# Shaping a nanobody against toxin CcdB

The target is the bacterial toxin CcdB: MSRLNLYNNHLLELAESYPYLLDIQNNQMQTGTRIVALVRKSSCSDISITSLKFSYAGEQYSASLLDLFTVSERNLTVPLAQLDHLKAALTNAVDFIFVD

The starting nanobody, numbered sequentially along its chain: QVQLVESGGGSVQAGGSLRLSCAASGYTGDIKIFGWFRQAPGKEREGVAALKRSSGSGYYADSVKGRFTVSLDNAKNTVYLQMNSLKPEDTALYYCAALSVSRTASGDYDFRNYWGQGTQVTVSA

Predicted structure:
């Protein structure tokens, strides 16, 4: 399990609107759970300071840092992608949040 | 454990205004961002506005820029959403959200989020 891994959304009632989950939790092992952000197609309702935008499979997506779920690691199977190129964007969002 | 309670929803005719409130209680010290989201029946939840707590700066979805203003009253620990020039498409259940960010012992970051129960806004033509 690694931060910035992209997964299929196993939460069936949300999967039509949010096809993917993005792991945003730190890389230290936790007690069998991960914190994930819901991923949907990008739209004009995205709020820039809390959204991570990226491309996957020819489409534009957005993950919201305010739209978080805790999920069991057992439900996070083989990752679809490792979005390590978002590391700088995630770091910048966190730094911006902390600056007074 | 943070509790968020929204209020101020109601019915209004197009062109009208409403002010939503979100009172935060409990251990609020690590909250860095307050957010407003909305969800209309049969639609996805969407972002409306966010407020950076440290600066009081507001950030908005394009669909509400110039019409909505987010603000914070630090003394009351309450965030507001002033909604002006309301349109029927603004009809939705409005949720307050908070993002808590803290540092772990290893120097990494932990994220937590909190959600209110929502307050209904209905805008009639």
């Amino acid at each position: 399990m690694s931060r910035l891994n992209l997964y299929n959304n196993h939460l069936l009632e949300l999967a039509e609107s949010y096809p993917y989950l993005l792991d945003i939790q730190n890389n230290q092992m936790q007690t069998g759970t991960r914190i994930v952000a819901l991923v949907r197609k990008s739209s004009c309702s995205d709020i820039s300071i809390t959204s991570l935008k990226f491309s996957y499979a020819g489409e534009q997506y957005s993950a919201s840092l305010l739209d978080l779920f805790t999920v069991s690691e057992r439900n996070l199977t083989v990752p679809l992608a490792q979005l390590d190129h978002l590391k700088a964007a995630l770091t910048n969002a966190v730094d911006f949040i902390f600056v007074d | 454990q943070v509790q968020l309670v929204e209020s101020g929803g109601g019915s209004v005719q197009a062109g009208g205004s409403l002010r939503l409130s979100c009172a935060a209680s409990g251990y609020t010290g690590d909250i860095k961002i307050f957010g407003w989201f909305r969800q209309a029946p049969g639609k996805e939840r969407e972002g409306v506005a966010a407020l950076k707590r440290s600066s009081g700066s507001g950030y908005y979805a394009d669909s509400v820029k110039g019409r909505f203003t987010v603000s914070l009253d630090n003394a009351k620990n309450t965030v507001y959403l002033q909604m002006n020039s309301l349109k029927p498409e603004d009809t939705a259940l409005y949720y307050c959200a908070a993002l808590s960010v803290s540092r772990t012992a290893s120097g990494d970051y932990d994220f937590r989020n909190y959600w209110g129960q929502g307050t209904q806004v209905t805008v009639s033509a």

All structures and binding outcomes here are computed predictions, untested by experiment.

## The CDR loops and the target's hydrophobic surface

The first mutant changes the binder's tyrosine 59 to leucine, tyrosine 109 to tryptophan and aspartate 110 to asparagine. Tyr59 rests on target Ile49 and Phe96, Tyr109 on target Val94 and Phe98, and Asp110 grazes target Asn26. Computed against the reference (the best design so far, here the starting one), the combination is negative for binding. No reliable pose emerges, so the cause stays open.

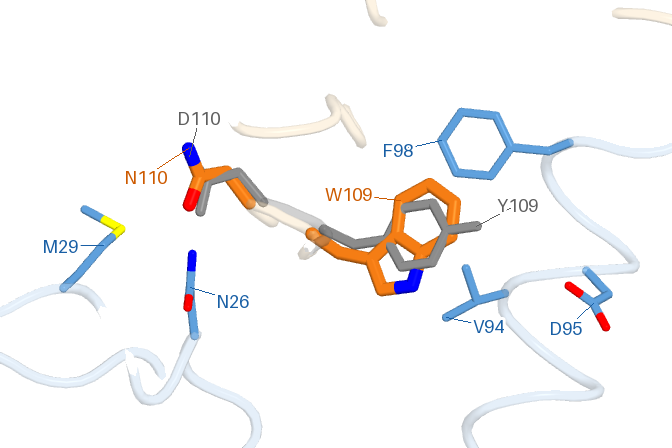
Binder tyrosine 109 to tryptophan and aspartate 110 to asparagine, old side chains gray and new orange, with target Asn26, Val94 and Phe98 in blue. Only one of the repeated predictions is pictured each time, with dashes for its possible hydrogen bonds; the text follows the consensus of the predictions, so the two can differ.

Binder isoleucine 33 to arginine replaces a CDR1 side chain nestled against target Ile49, Thr50 and Ile97. Engineered into the reference, it is predicted to loosen binding greatly. The binder's placement becomes uncertain; a long, charged side chain probably suits this largely nonpolar patch poorly.

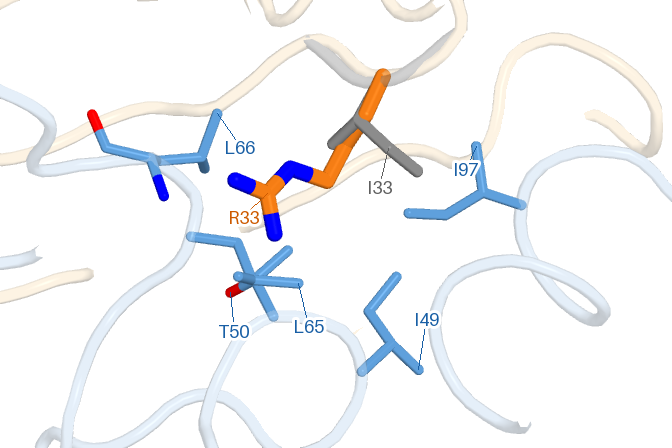
Binder isoleucine 33 to arginine, overlaid on the reference pose near target Ile49, Thr50 and Ile97.

Next come binder leucine 99 to aspartate, aspartate 108 to tyrosine and asparagine 113 to isoleucine. Leu99 touches target Leu65 and Leu66, Asp108 forms a salt bridge with target Arg3, and Asn113 hydrogen-bonds to the target backbone at Leu66 and Leu68. By the model's reckoning, this mutant binds far more weakly than the reference. Its contacts are unresolved, but charge among leucines and the removal of polar partners could both hurt.

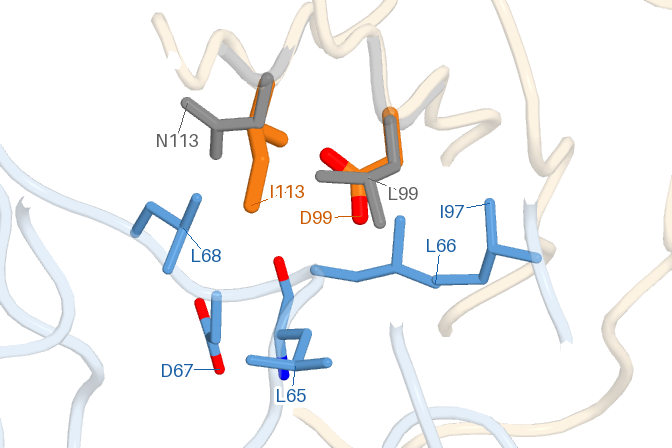
Binder asparagine 113 to isoleucine and leucine 99 to aspartate, overlaid on the reference pose near target Leu65, Leu66 and Leu68.

Binder isoleucine 33 to phenylalanine, tyrosine 109 to tryptophan and asparagine 113 to methionine enlarge residues touching target Ile97, Phe98 and Leu68, respectively. Relative to the reference, they make a much poorer predicted binder. Crowding is plausible, though there is no dependable structure to show it.

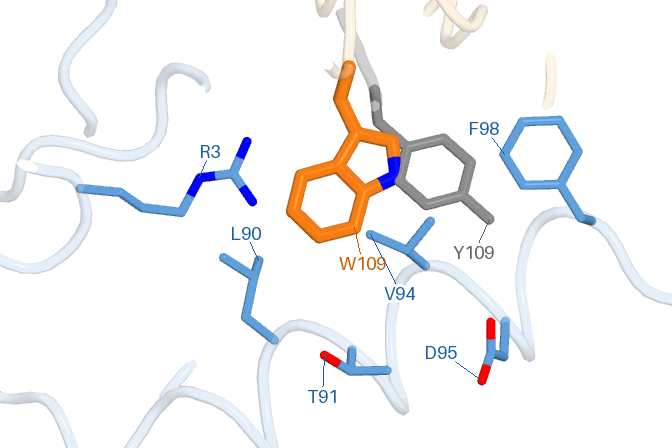
Binder tyrosine 109 to tryptophan, overlaid on the reference pose near target Val94, Asp95 and Phe98.

Another mutant combines binder tyrosine 109 to glycine, phenylalanine 111 to serine and asparagine 113 to glutamine. The rings together cover target Ile24, Val94 and Phe98, while Asn113 bonds to the target backbone. After these mutations, a large loss in affinity is expected. The pose is uncertain, but stripping away the rings probably sacrifices hydrophobic packing.

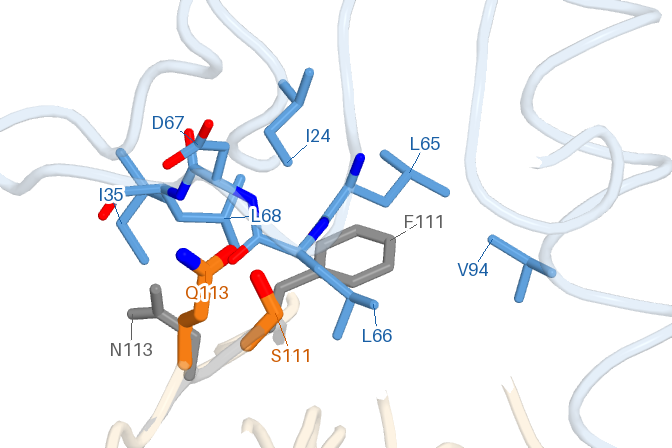
Binder phenylalanine 111 to serine and asparagine 113 to glutamine, overlaid on the reference pose near target Ile24, Leu68 and Val94.

Binder leucine 99 to isoleucine only moves a branch in the side chain facing target Leu65 and Leu66. Computed against the reference, it is negative for binding. No clear binding mode remains. Since size and hydrophobicity hardly change, shape seems to matter here.

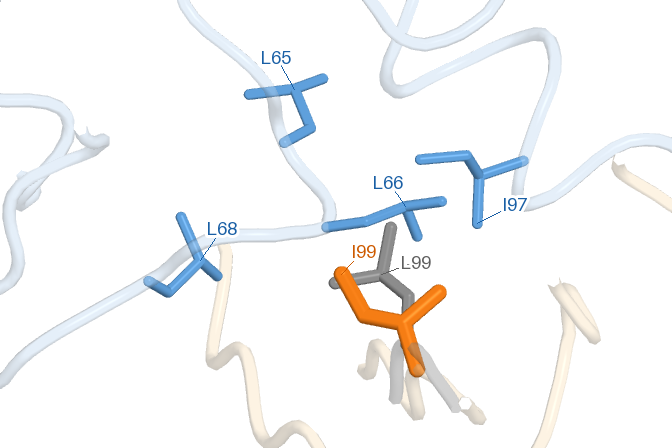
Binder leucine 99 to isoleucine beside target Leu65, Leu66 and Ile97.

## CDR3 and neighboring CDR1

Binder serine 106 to tyrosine alters a residue with no lasting target contact. Engineered into the reference, it preserves predicted binding. The ring reaches target Gln28, apparently adding little against this polar neighbor, and Ser106 stays.

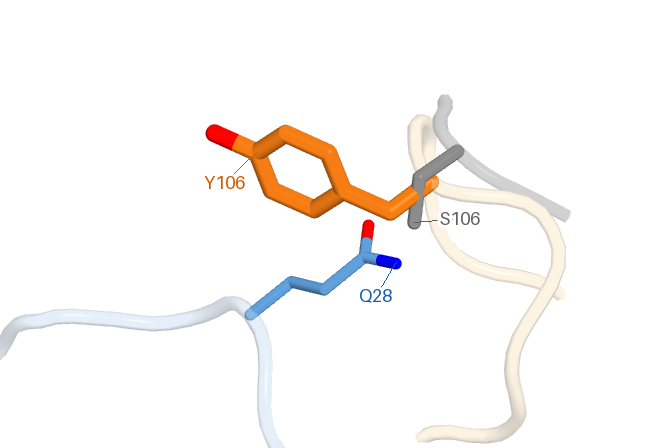
Binder serine 106 to tyrosine beside target Gln28.

Binder lysine 32 to arginine comes with leucine 99 to asparagine and aspartate 108 to tyrosine. Lys32 lies on target Ile97 and Phe98, Leu99 on the target's leucines, and Asp108 pairs with target Arg3. By the model's reckoning, this is a far weaker binder. It cannot be placed reliably; a polar amide among leucines is one possible cause.

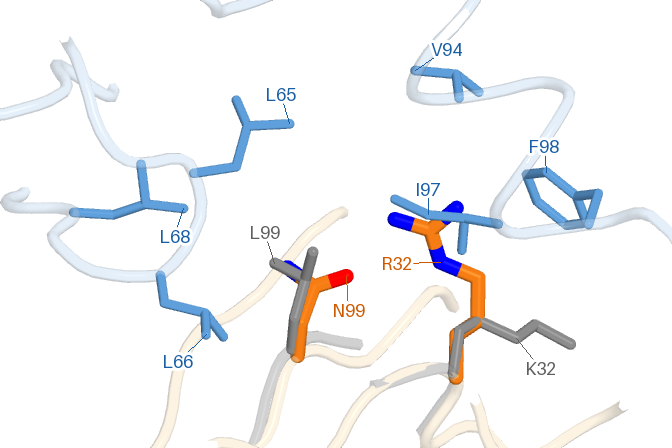
Binder leucine 99 to asparagine and lysine 32 to arginine, overlaid on the reference pose near target Leu65, Leu66, Ile97 and Phe98.

The next mutant carries binder lysine 32 to valine, glycine 35 to phenylalanine and tyrosine 109 to arginine. Lys32 and Tyr109 both meet target Phe98, and Gly35 brushes target Leu66. Relative to the reference, predicted binding is much poorer. With no trustworthy pose, lost packing cannot be told apart from crowding at binder position 35.

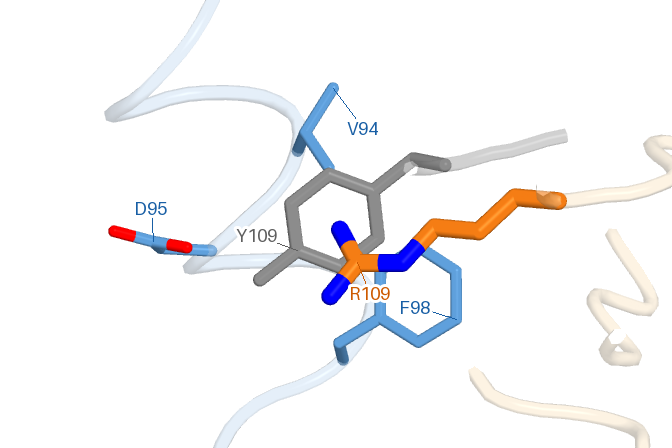
Binder tyrosine 109 to arginine beside target Val94, Asp95 and Phe98.

Binder asparagine 113 to serine shortens the residue that hydrogen-bonds to the backbone of target Leu66 and Leu68. After this mutation, the binder is expected to gain affinity, and the mutant becomes the reference. Ser113 keeps the bond to Leu66 and lies against both leucines, while binder Ala97 and Trp115 now also meet target Leu66. A smaller polar residue probably lets this target loop settle closer.

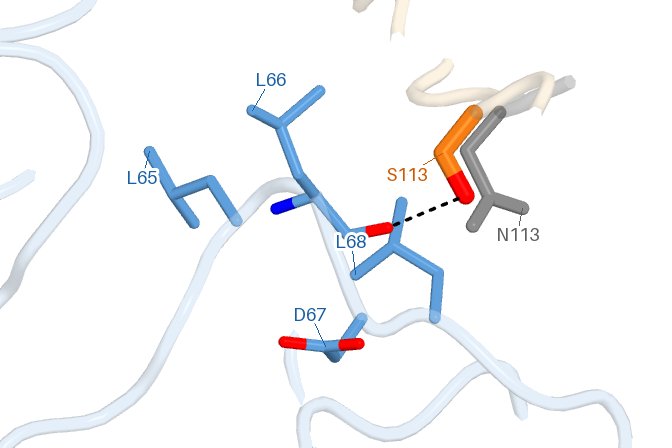
Binder asparagine 113 to serine beside target Leu66, Asp67 and Leu68.

Binder phenylalanine 34 to tyrosine adds a hydroxyl to a residue that makes no consistent contact with CcdB. Computed against the new reference, it is flat for binding. Tyrosine does not engage the target either, which likely explains the result, and Phe34 is retained.

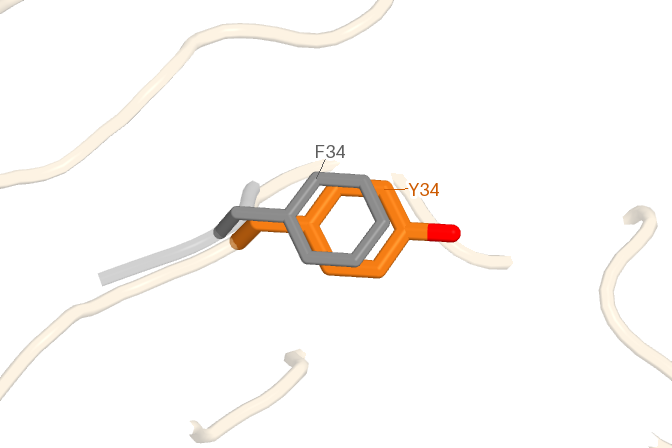
Binder phenylalanine 34 to tyrosine, with no target residue near enough to draw.

Binder leucine 99 to isoleucine returns alongside arginine 103 to histidine and serine 113 to threonine. Leu99 and Ser113 both touch target Leu66, and Arg103 leans on target Phe98. Engineered into the reference, the set is predicted to loosen binding sharply. The geometry is unresolved. Isoleucine was unfavorable alone and probably contributes, but the others' share is unknown.

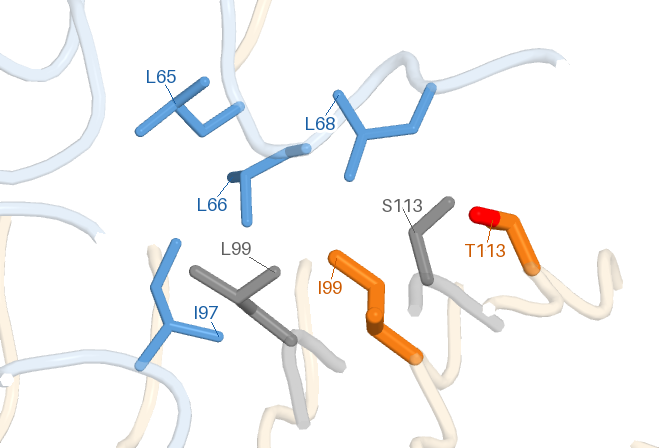
Binder leucine 99 to isoleucine and serine 113 to threonine beside target Leu65, Leu66 and Leu68.

## CDR2 and the target's C-terminal end

Binder lysine 52 to methionine joins alanine 98 to tryptophan and arginine 103 to phenylalanine. Lys52 hydrogen-bonds to the backbone of target Phe96 and Val99, Ala98 skims target Leu66, and Arg103 contacts target Phe98. By the model's reckoning, the mutant binds far more weakly. No convincing pose results. Methionine cannot donate hydrogen bonds to the carbonyls at a helix end as lysine can, although tryptophan's bulk may also matter.

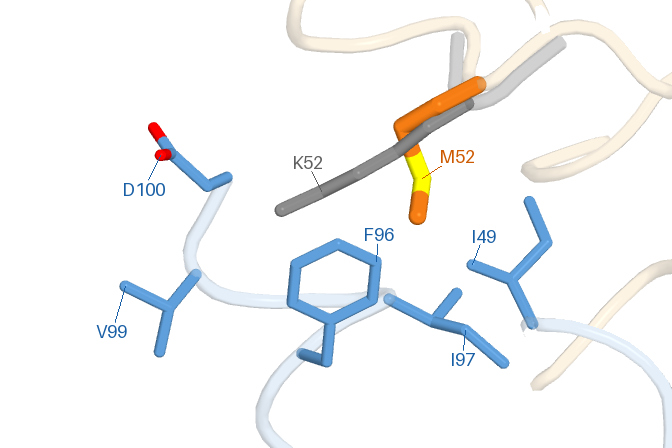
Binder lysine 52 to methionine beside target Phe96, Ile97 and Val99.

Next are binder serine 55 to lysine, tyrosine 59 to arginine and aspartate 110 to glutamate. Ser55 touches target Asp100, Tyr59 covers target Ile49 and Phe96, and Asp110 just reaches target Asn26. Relative to the reference, they make a much poorer predicted binder. Lys55 gains a salt bridge to target Asp100 and Glu110 meets target Met29, but Arg59 keeps only target Ile49, and binder Ser54 loses its bond to the backbone of target Val99. The new charge pair apparently cannot offset the other changes.

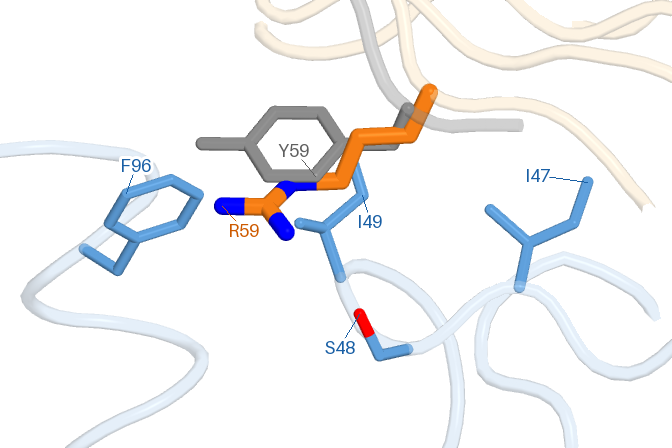
Binder tyrosine 59 to arginine beside target Ile49 and Phe96.

## Around target Ile24, Asn26 and Ile49

Binder glycine 29 to phenylalanine accompanies aspartate 108 to glycine and phenylalanine 111 to leucine. Gly29 has no regular target partner, Asp108 now contacts only target Asn26, and Phe111 sits on target Ile24 and Val94. After these mutations, a gain in affinity is expected, and all three join Ser113 in the reference.

Leu111 keeps the ring's partners, Gly108 only grazes target Asn26, and Phe29 stays off the interface. Elsewhere, binder Lys52, Leu99 and Tyr109 gain contact with target Ile49, Ile97 and Asp95, respectively, while binder Ala50 and Ala97 lose target Ile49 and Leu66. The binder may reseat slightly, but no single mutation can take the credit.

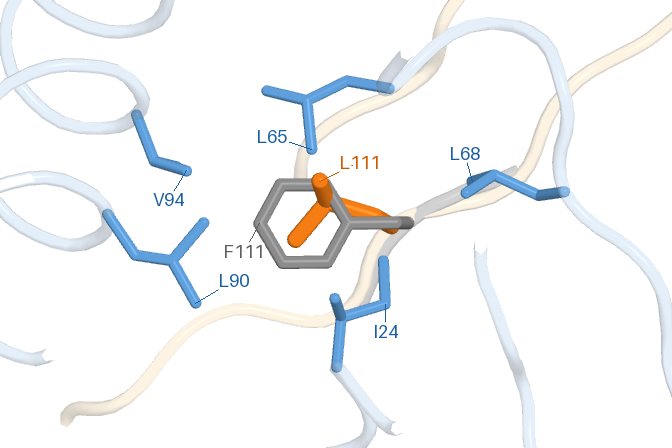
Binder phenylalanine 111 to leucine beside target Ile24 and Val94.

Binder tyrosine 59 to leucine now appears alone, replacing a ring that rests on target Ile49. Computed against the updated reference, it is strongly negative for binding. The pose becomes uncertain. Hydrophobicity alone seems insufficient, and tyrosine's flat ring or hydroxyl may be needed.

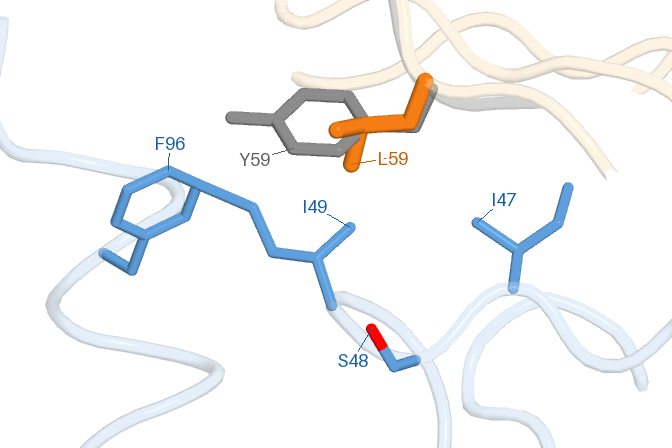
Binder tyrosine 59 to leucine beside target Ile47, Ile49 and Phe96.

Another mutant has binder tyrosine 59 to asparagine, threonine 104 to histidine and tyrosine 109 to arginine. Tyr59 contacts target Ile49, Thr104 hydrogen-bonds to target Asn26, and Tyr109 lies along the target helix, bonding to its Asp95. Engineered into the reference, these are predicted to loosen binding greatly. Asn59 touches target Ile47 and Ile49 and bonds to target Ser48, but His104 trades target Asn26 for Met29, and Arg109 loses target Asp95. Binder Lys52 and Arg103 also release target Ile49 and Phe98. The losses presumably outweigh the gains.

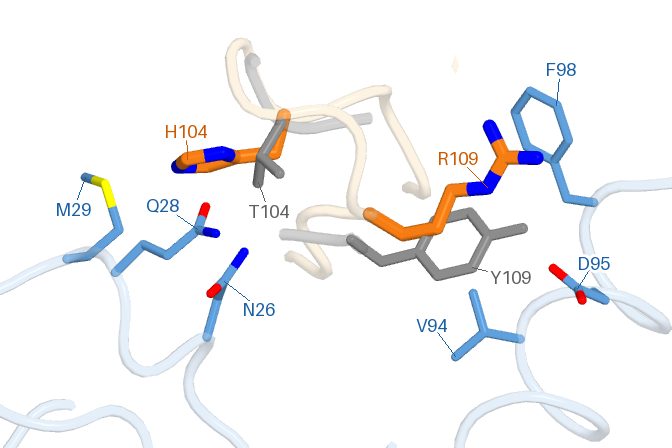
Binder tyrosine 109 to arginine and threonine 104 to histidine beside target Asn26, Met29, Asp95 and Phe98.

Binder serine 106 to valine changes a residue that now lightly brushes target Asn26 and Gln28. By the model's reckoning, this mutant is a far weaker binder. Val106 holds no stable contact, and binder Lys52, Leu99 and Tyr109 lose their recently gained packing. Tyrosine was tolerated here in an earlier reference, so valine's branching near the backbone, more than its size, may disturb the loop.

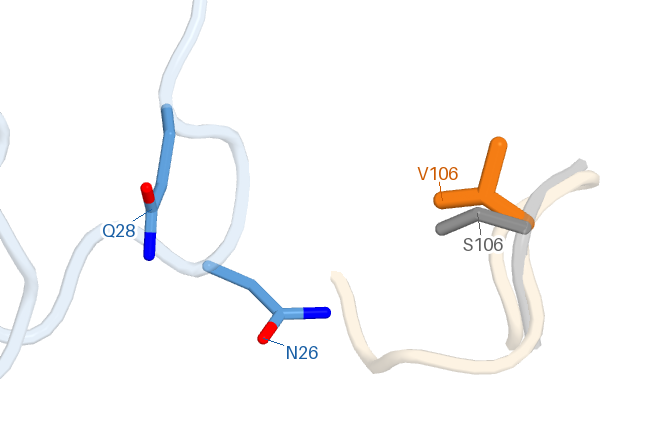
Binder serine 106 to valine beside target Asn26 and Gln28.

Binder serine 102 to aspartate puts a charge on a residue at the edge of target Phe98. Relative to the reference, it makes a poorer predicted binder. Asp102 has no persistent target partner, and the contacts do not explain the loss.

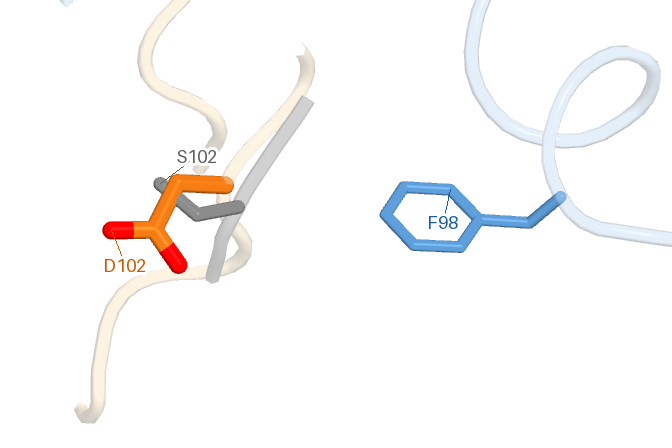
Binder serine 102 to aspartate beside target Phe98.

## The whole interface

The best design carries glycine 29 to phenylalanine, aspartate 108 to glycine, phenylalanine 111 to leucine and asparagine 113 to serine. It is predicted to bind far better than the starting nanobody, with moderate confidence in the modelled interface.

Its sequence is: QVQLVESGGGSVQAGGSLRLSCAASGYTFDIKIFGWFRQAPGKEREGVAALKRSSGSGYYADSVKGRFTVSLDNAKNTVYLQMNSLKPEDTALYYCAALSVSRTASGGYDLRSYWGQGTQVTVSA

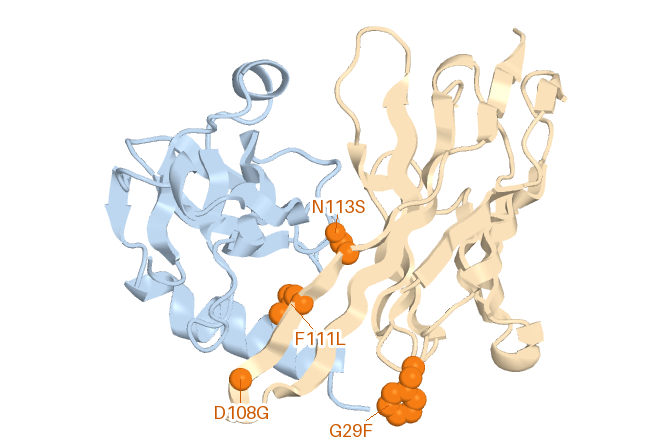
The final complex, with the target pale blue, the binder pale orange and side chains that differ from the start as orange spheres.

Against CcdB, the predictions favor closely fitted hydrophobic packing supported by hydrogen bonds to the target backbone. At the target loop from Leu65 to Leu68, they favor leucine at binder position 99 and a small, polar serine at 113, backed by framework Phe37 and Trp115. Along the target helix from Val94 to Phe98, the preferred binder offers Tyr109 for packing and hydrogen bonding, a hydrophobic residue at 111, and Lys52 as a donor to the backbone, though the evidence for these comes from contacts and combined mutations. Near target Ile49, single mutations support keeping binder Ile33 and Tyr59. Binder Glu44 and Arg45, never varied, form salt bridges with target Arg40 and Asp67.

The predictions disfavor arginine at binder position 33, leucine at 59, aspartate at 102, and side chains branched near the backbone at 99 or 106. They also disfavor combinations that add bulk or charge to the hydrophobic core of the interface. An extra contact at the rim need not help, and even lightly engaged CDR3 residues deserve care, because they may position the residues that carry the interface.